User: A lone tyrosine sits in a loop at this site, beside a helix and a strand of an Lrp/AsnC family transcriptional regulator from Methanomicrobiales, possibly just one domain of it.

The target is: MDEKDLLILQILEDNSRLSRDEMALMAELEPDEIERRIAALEEGGVIRNYTAVIDWDKAVNGEVAAIIDLKVNPERDYGYDRIADRISRFRQVKSLRLVTGVYDLQLMVTGRNMQEIARFVSEYIAPMDRIRETATHIIMRTYKEYGHSFMDRETTERIPYSL

The starting 80-residue minibinder is: QSAEEEMKALIALYIVNGLINKKFQEKYRNDPDYEKVKAAAKEWLETGNADEAIRLREELPVARRAYELGKALSENSLSF

Modelled complex:
Amino acid sequence: MDEKDLLILQILEDNSRLSRDEMALMAELEPDEIERRIAALEEGGVIRNYTAVIDWDKAVNGEVAAIIDLKVNPERDYGYDRIADRISRFRQVKSLRLVTGVYDLQLMVTGRNMQEIARFVSEYIAPMDRIRETATHIIMRTYKEYGHSFMDRETTERIPYSL
Amino acid sequence: QSAEEEMKALIALYIVNGLINKKFQEKYRNDPDYEKVKAAAKEWLETGNADEAIRLREELPVARRAYELGKALSENSLSF
């Protein structure tokens, strides 16, 4: 992977709907070379998928999201990989990361309401043998996702909370 | 959902977060009110009605401790 491949990845991460001609101008390559490099990145598994960045706060009947921190006892010879694989199979789990610090795994999950998220954690996650502790943080508002701001730059509003 | 309904749901969620903590379970499983708090949390999980869980947080020390633990876990992770 060279500097041109990294630039193509950065462009795609920002807007994957740009035409190959537009990408070619930005990367200073021919359009055919752009296509060839993208195909190689897909074949090599560097590009895993294409998706949309969605502001769910604006969708009708939008979902609730939470960050869930887990303390985990690692498994001999497998570390965190087998429990991470098991957790990743739940459709509600939208991201799953091994992190440094007090917690070991960090999830992002979604549901229709707080009860669905709480039910998921209490019924499927917390009872797992190797999970020592969970901490659930409801996401109250998303300001930016994957480098894309959801904010109106001319207005900075704060959502009041009285808990 | 109204702000009041969101607040009630968050209180119930914090109680659940405390109740599912294994150290909390070890410490309080023999408390005479422990099963009452679990039943109220289960009612919220199944029906969305948090009224009993909120009431017990005000009346029963074990419910208050579950709430305080669940809240502390959420706030400490965010503060650091």

What can we know about changes to this binder?

Model: Every structure here is computed, and every binding outcome is a prediction, never a measurement. Each design is compared with the incumbent, the best so far.

User: Binder L73, in helix 5, grazes that tyrosine, target Y103, along with E133, T134, A135 and H137. Is L73A enhancing, neutral or detrimental?

Model: Detrimental, the prediction says, and no reliable pose emerges. Light as its contacts are, leucine may fill space that alanine cannot.

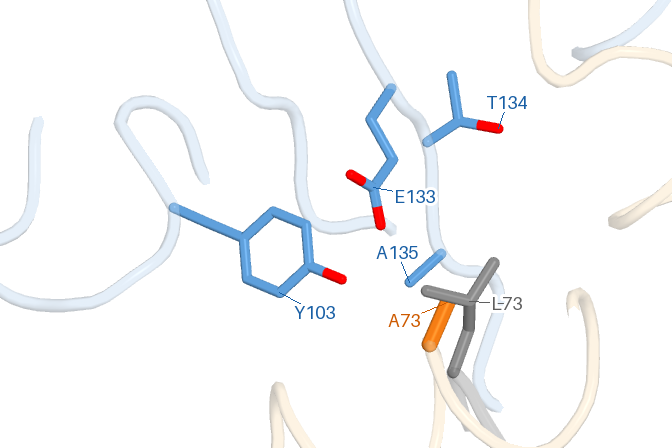
L73A near target Y103, E133, T134 and A135, with the old side chain gray, the new one orange and target residues blue. These views use one predicted model apiece and draw its polar contacts as dashes; a bond that most other predictions lack is treated as absent in the text.

User: N17, in helix 1, only brushes target T136. How does binding compare after N17M?

Model: It is predicted to bind better, and becomes the incumbent. Methionine packs against target A118, V121 and T136. Its flexible, nonpolar chain probably suits this patch between helix and strand better than a short, polar amide.

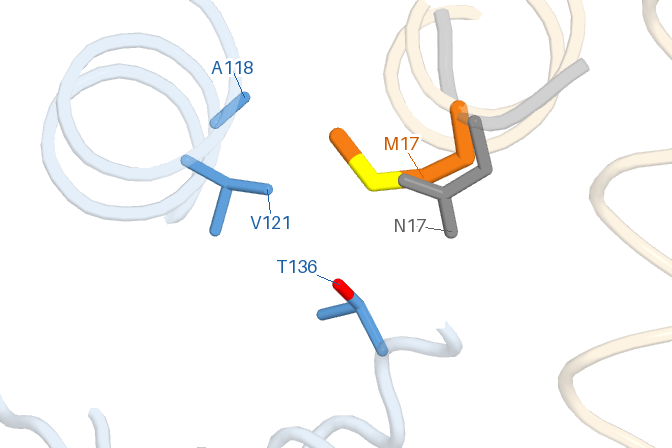
N17M with target A118, V121 and T136.

User: G70, in helix 5, has no lasting target contact. How does G70H stack up?

Model: Ahead in the predictions, so it is carried forward with M17. Histidine rests against target T136 and hydrogen-bonds to its backbone, plausibly anchoring the helix to the strand. Binder S74 loses its hydrogen bonds to T136 and H137, but S77 gains one to target D69, while L10 reaches I138 and I20 reaches V121.

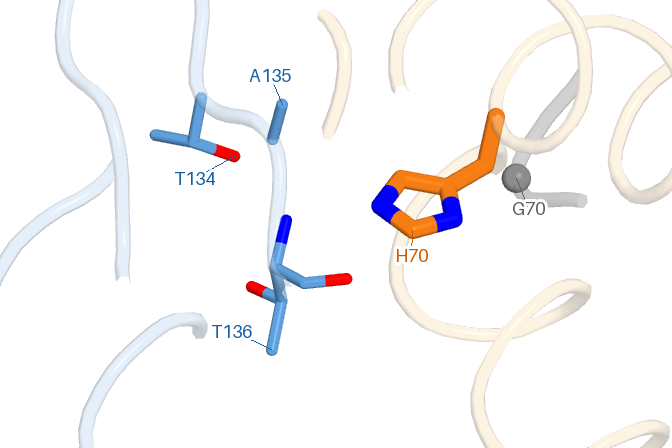
G70H with target T134, A135 and T136.

User: E46, in helix 3, skims target R119. L73 now packs against E133 and makes a backbone hydrogen bond to Y103. What is expected of E46P/L73K?

Model: Greatly diminished binding is expected. P46 still skims R119, and K73 forms a salt bridge with E133. Proline may strain the helix, or lysine may replace leucine's packing poorly; the pair leaves this unresolved.

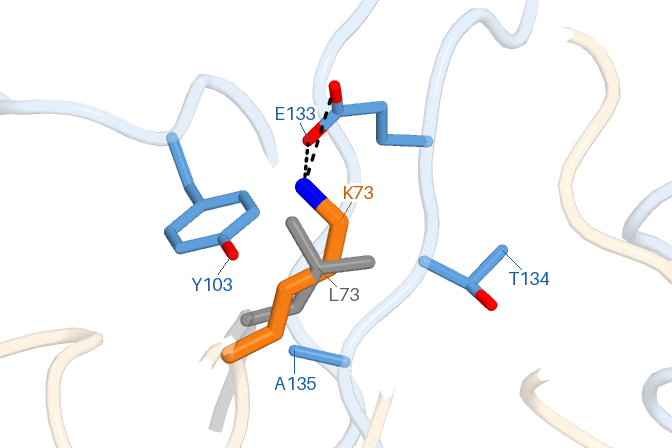
L73K with target Y103, E133, T134 and A135.

User: W44, in helix 3, lies against target M114, Q115 and A118, while E46 skims R119. Up, down or flat after W44L/E46R?

Model: Far down, as modelled. L44 has no lasting contact, and R46 leans on Q115. Binder A9 loses M114, and L45 loses A118 and its hydrogen bond to R119. Losing the broad ring could explain this, but so could placing arginine near the positive R119.

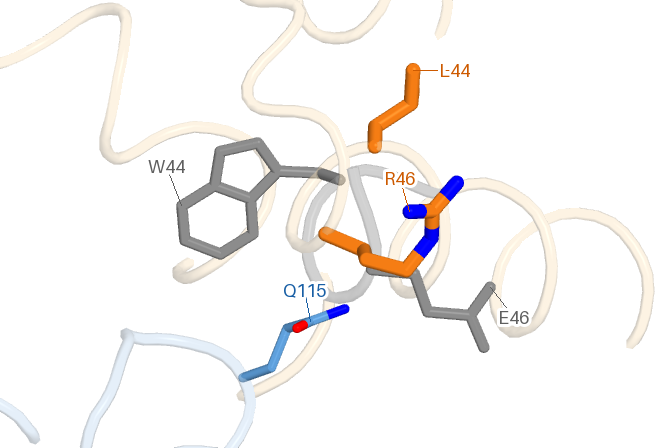
W44L/E46R near target Q115, with the old binder superimposed on the new pose.

User: E6, in helix 1, lightly touches target M114 and M140. Would E6I bind any differently?

Model: Essentially no differently, by prediction. Isoleucine packs against M140, and binder N21 gains a hydrogen bond to E133, but L45 loses packing on R119. These shifts may cancel out.

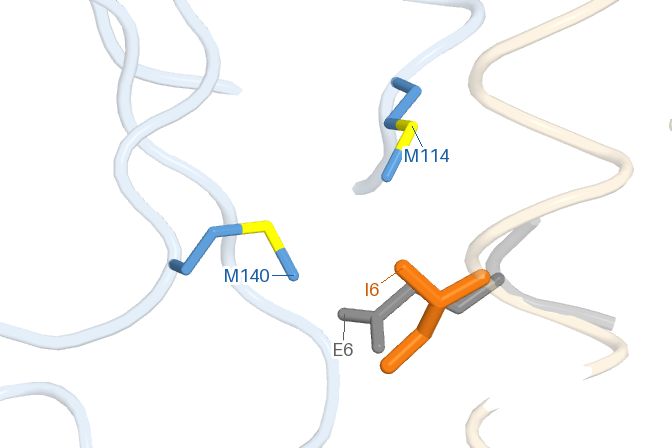
E6I with target M114 and M140.

User: How would you classify E6D, at that same light contact?

Model: Neutral in the model. Aspartate settles against target M114. With both nonpolar and acidic replacements tolerated, this position seems peripheral, and E6 stays.

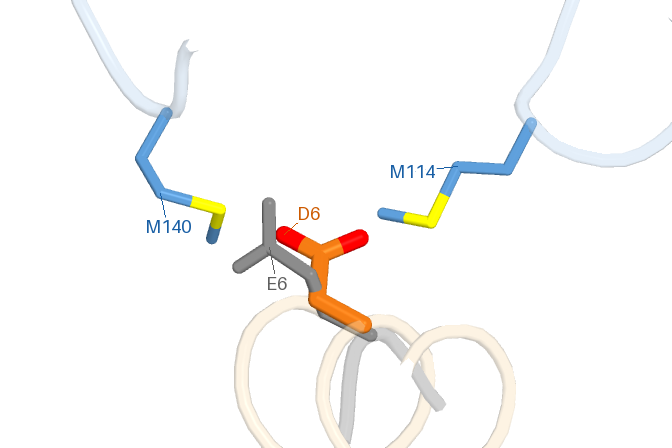
E6D with target M114 and M140.

User: G48, in a binder loop, just reaches target Q115. How does G48L compare with the incumbent?

Model: It is predicted to bind far worse, although leucine packs against Q115. The loop may need glycine's backbone freedom or lack room for a side chain.

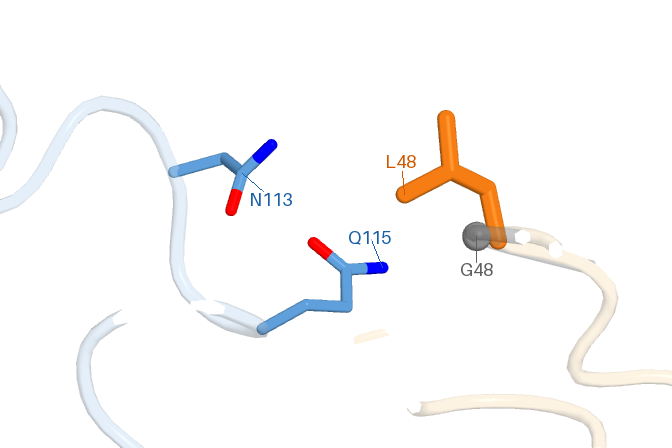
G48L with target N113 and Q115.

User: Loop residue N21 grazes target E133. L45, in helix 3, packs against A118 and R119, with a backbone hydrogen bond to R119. Where does N21R/L45Q stand?

Model: Far behind in the predictions, with no dependable pose to inspect. Polar glutamine may suit that packing site poorly, but arginine could also be responsible.

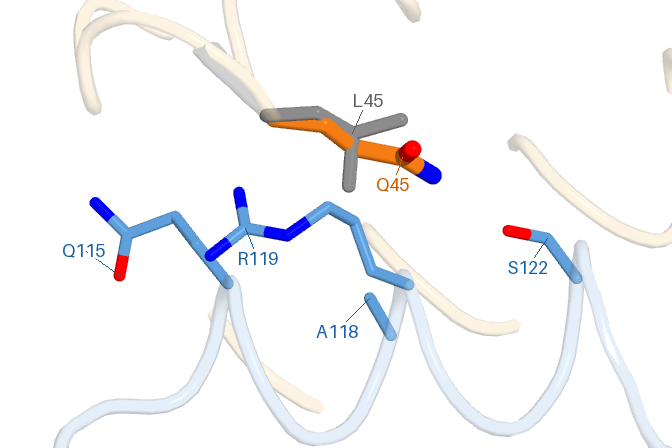
L45Q near target Q115, A118, R119 and S122, with the variant superimposed on the earlier design's pose.

User: S74, in helix 5, now only brushes target A135, T136 and H137. What should S74F do?

Model: It is expected to diminish binding sharply. Phenylalanine packs against H137, but binder S77 loses D69 and Y103, and K22 loses its hydrogen bond to the A126 backbone. The bulky ring probably displaces the binder.

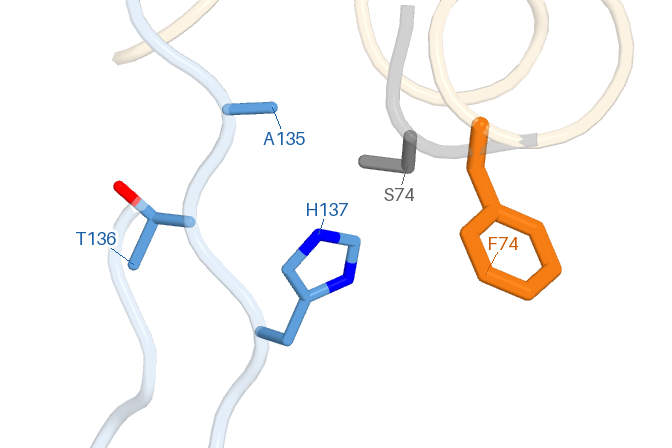
S74F with target A135, T136 and H137.

User: I20, in helix 1, rests on target V121, S122 and A126, and G48 just reaches Q115. Which way does binding go after I20G/G48S?

Model: Down, by prediction. G20 merely grazes A126, and binder L45 loses A118. S48 hydrogen-bonds to Q115, and binder N21 and K23 gain polar links to E133, yet these fail to compensate. Lost isoleucine packing is a plausible cause, as is losing the loop glycine.

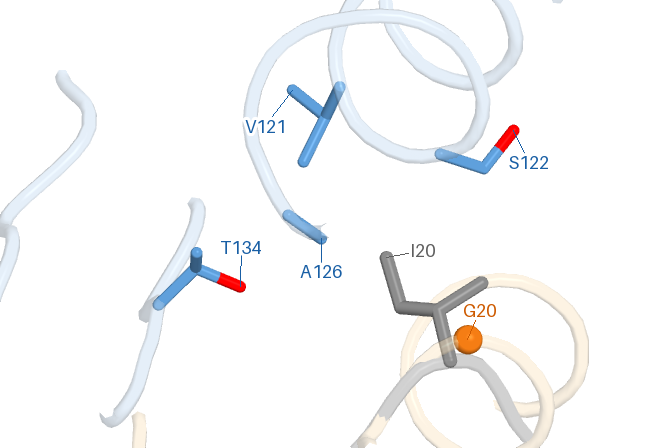
I20G with target V121, S122, A126 and T134.

User: L45 holds target A118 and R119, while S74 brushes A135, T136 and H137. Would L45M/S74V make a difference?

Model: Yes, it is predicted to bind more strongly, and both changes join the incumbent. M45 keeps leucine's contacts, V74 packs against H137, and binder N21 hydrogen-bonds to E133. Valine may fit where phenylalanine crowds, though neither change can be credited alone.

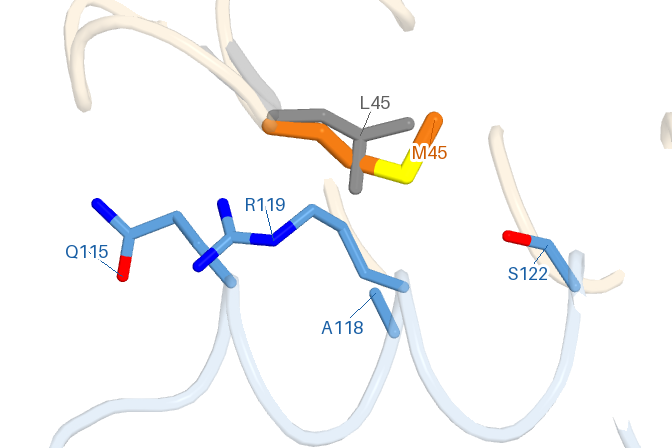
L45M with target Q115, A118, R119 and S122.

User: E46 still skims target R119. Is E46D enhancing, neutral or detrimental?

Model: Neutral, as computed. Aspartate keeps the charge and the faint contact, probably why little changes, although binder L13 picks up A118.

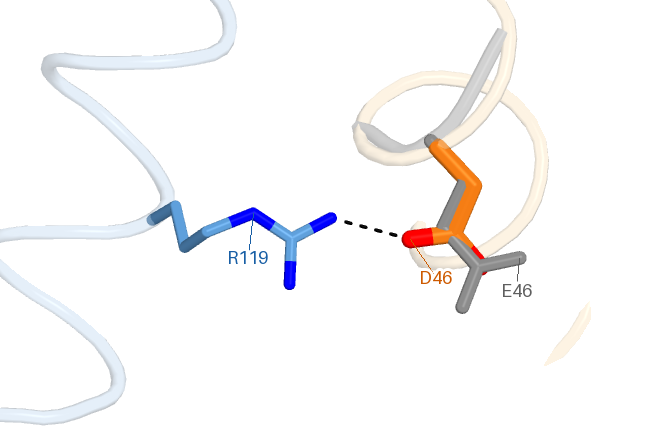
E46D with target R119.

User: S79, in helix 5, has no regular target contact. How does E46D/S79N compare, shortening that acid near R119 too?

Model: Predicted binding is comparable. D46 skims R119, and N79 only grazes target V102, apparently too little to matter. Binder E6 gains M140 and L13 gains A118, without evident benefit. Neither change is kept.

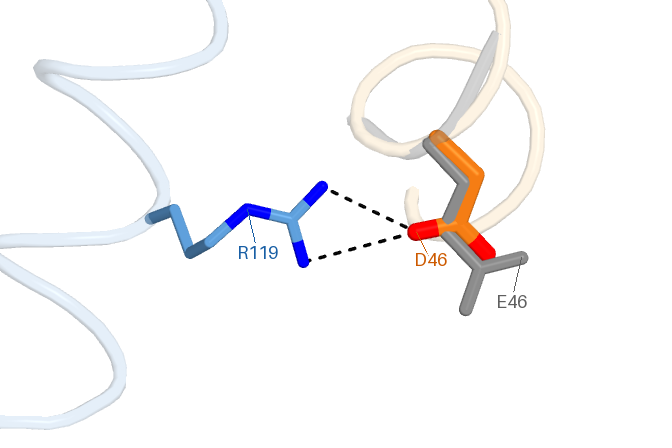
E46D, from the E46D/S79N design, with target R119.

User: K42, in helix 3, makes no sustained contact either. How does K42R stack up?

Model: Roughly level in the model. Arginine keeps the charge and likewise stays clear of the target.

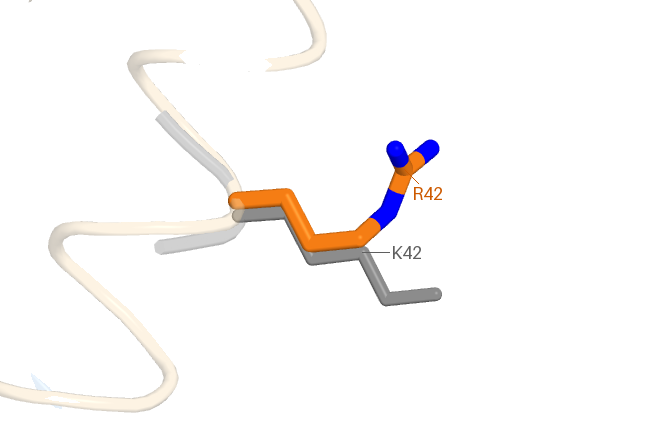
K42R, with no target residue near enough to draw.

User: W44 still covers target M114, Q115 and A118. What is the expected effect of W44F?

Model: Essentially none is expected. Phenylalanine retains M114 and Q115 but gives up A118, which binder L13 now touches, while M45 gains S122. A smaller aromatic ring seems sufficient, though W44 stays.

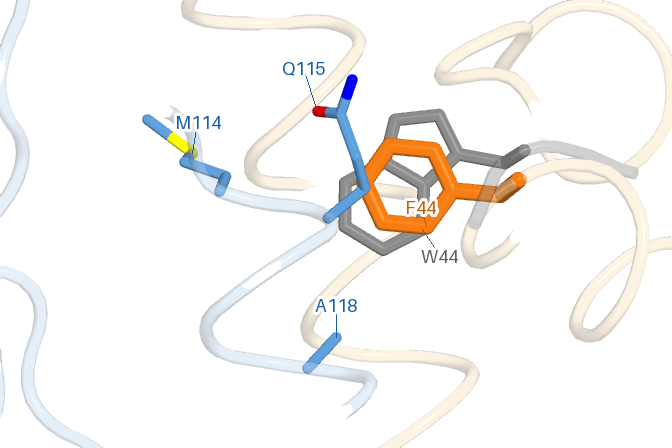
W44F with target M114, Q115 and A118.

User: L73 packs against target E133 and makes its backbone hydrogen bond to Y103. Up, down or flat with L73Y?

Model: Down, the model predicts. Tyrosine keeps both contacts, so they do not explain the drop. Binder H70 gains A135, while N21 loses its hydrogen bond to E133, perhaps because the larger ring disturbs the fit.

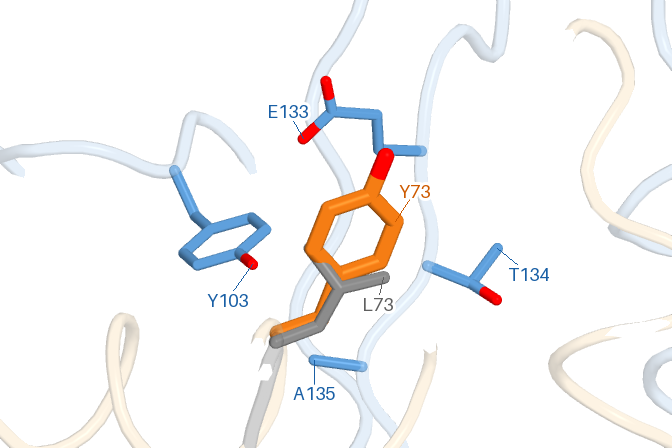
L73Y with target Y103, E133, T134 and A135.

User: With E6 lightly touching target M114 and M140, and W44 covering M114, Q115 and A118, would E6I/W44F bind differently?

Model: Not appreciably, by prediction. I6 only grazes both methionines, and F44 holds M114 and Q115. Binder L13 and V16 reach A118 and M45 reaches S122, possibly offsetting the smaller ring.

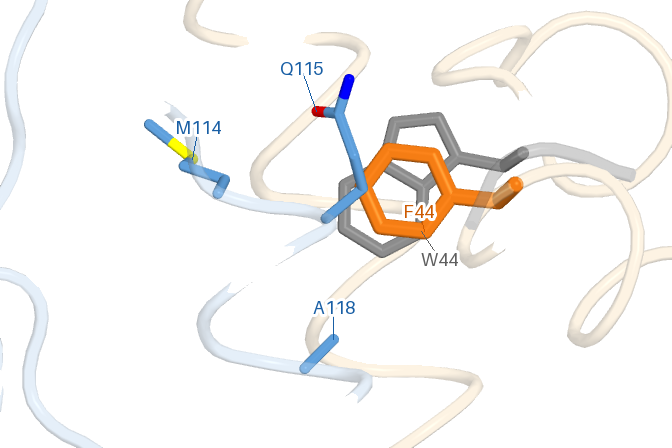
W44F, from the E6I/W44F design, with target M114, Q115 and A118.

User: Which design comes out best overall?

Model: The one carrying N17M/L45M/G70H/S74V, which has a confidently modelled interface and is predicted to bind far better than the start.

Its sequence is: QSAEEEMKALIALYIVMGLINKKFQEKYRNDPDYEKVKAAAKEWMETGNADEAIRLREELPVARRAYELHKALVENSLSF

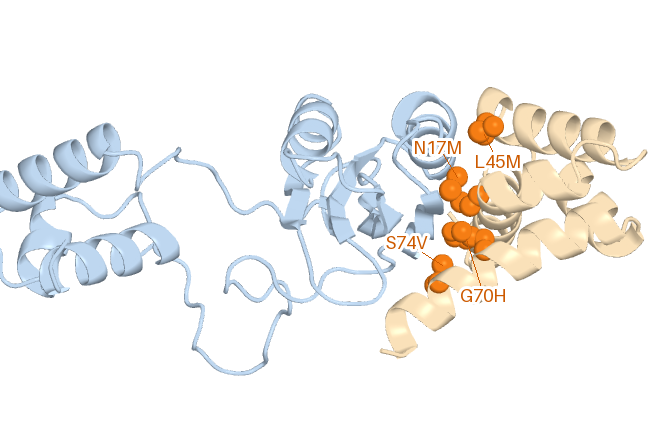
The final complex, with the target pale blue, the binder pale orange and side chains that differ from the start as orange spheres.

User: What does this target want from a binder?

Model: The predictions favor nonpolar coverage of the target helix from M114 to S122 and of nearby I138. Binder A9, L10, L13, M17, I20, W44 and M45 supply it. Methionine is favored over asparagine at 17, and either tryptophan or phenylalanine serves at 44.

Along the target strand, they favor histidine at 70 bonding to the T136 backbone, leucine at 73 beside E133 and Y103, and a compact residue at 74 against H137, with valine supported only alongside M45. Polar links complete the modelled interface: binder N21 to E133, K22 to the backbone of A126, M128 and I131, and S77 to D69 and H137.

Binder positions 6, 42 and 79 tolerate the changes tried, and 46 accepts either acid. The predictions argue against alanine or tyrosine at 73, phenylalanine at 74 and leucine in place of G48. Stripping bulk from 20, losing the ring at 44, making 45 polar and putting proline or arginine at 46 are also suspect, though each is seen only in a paired change.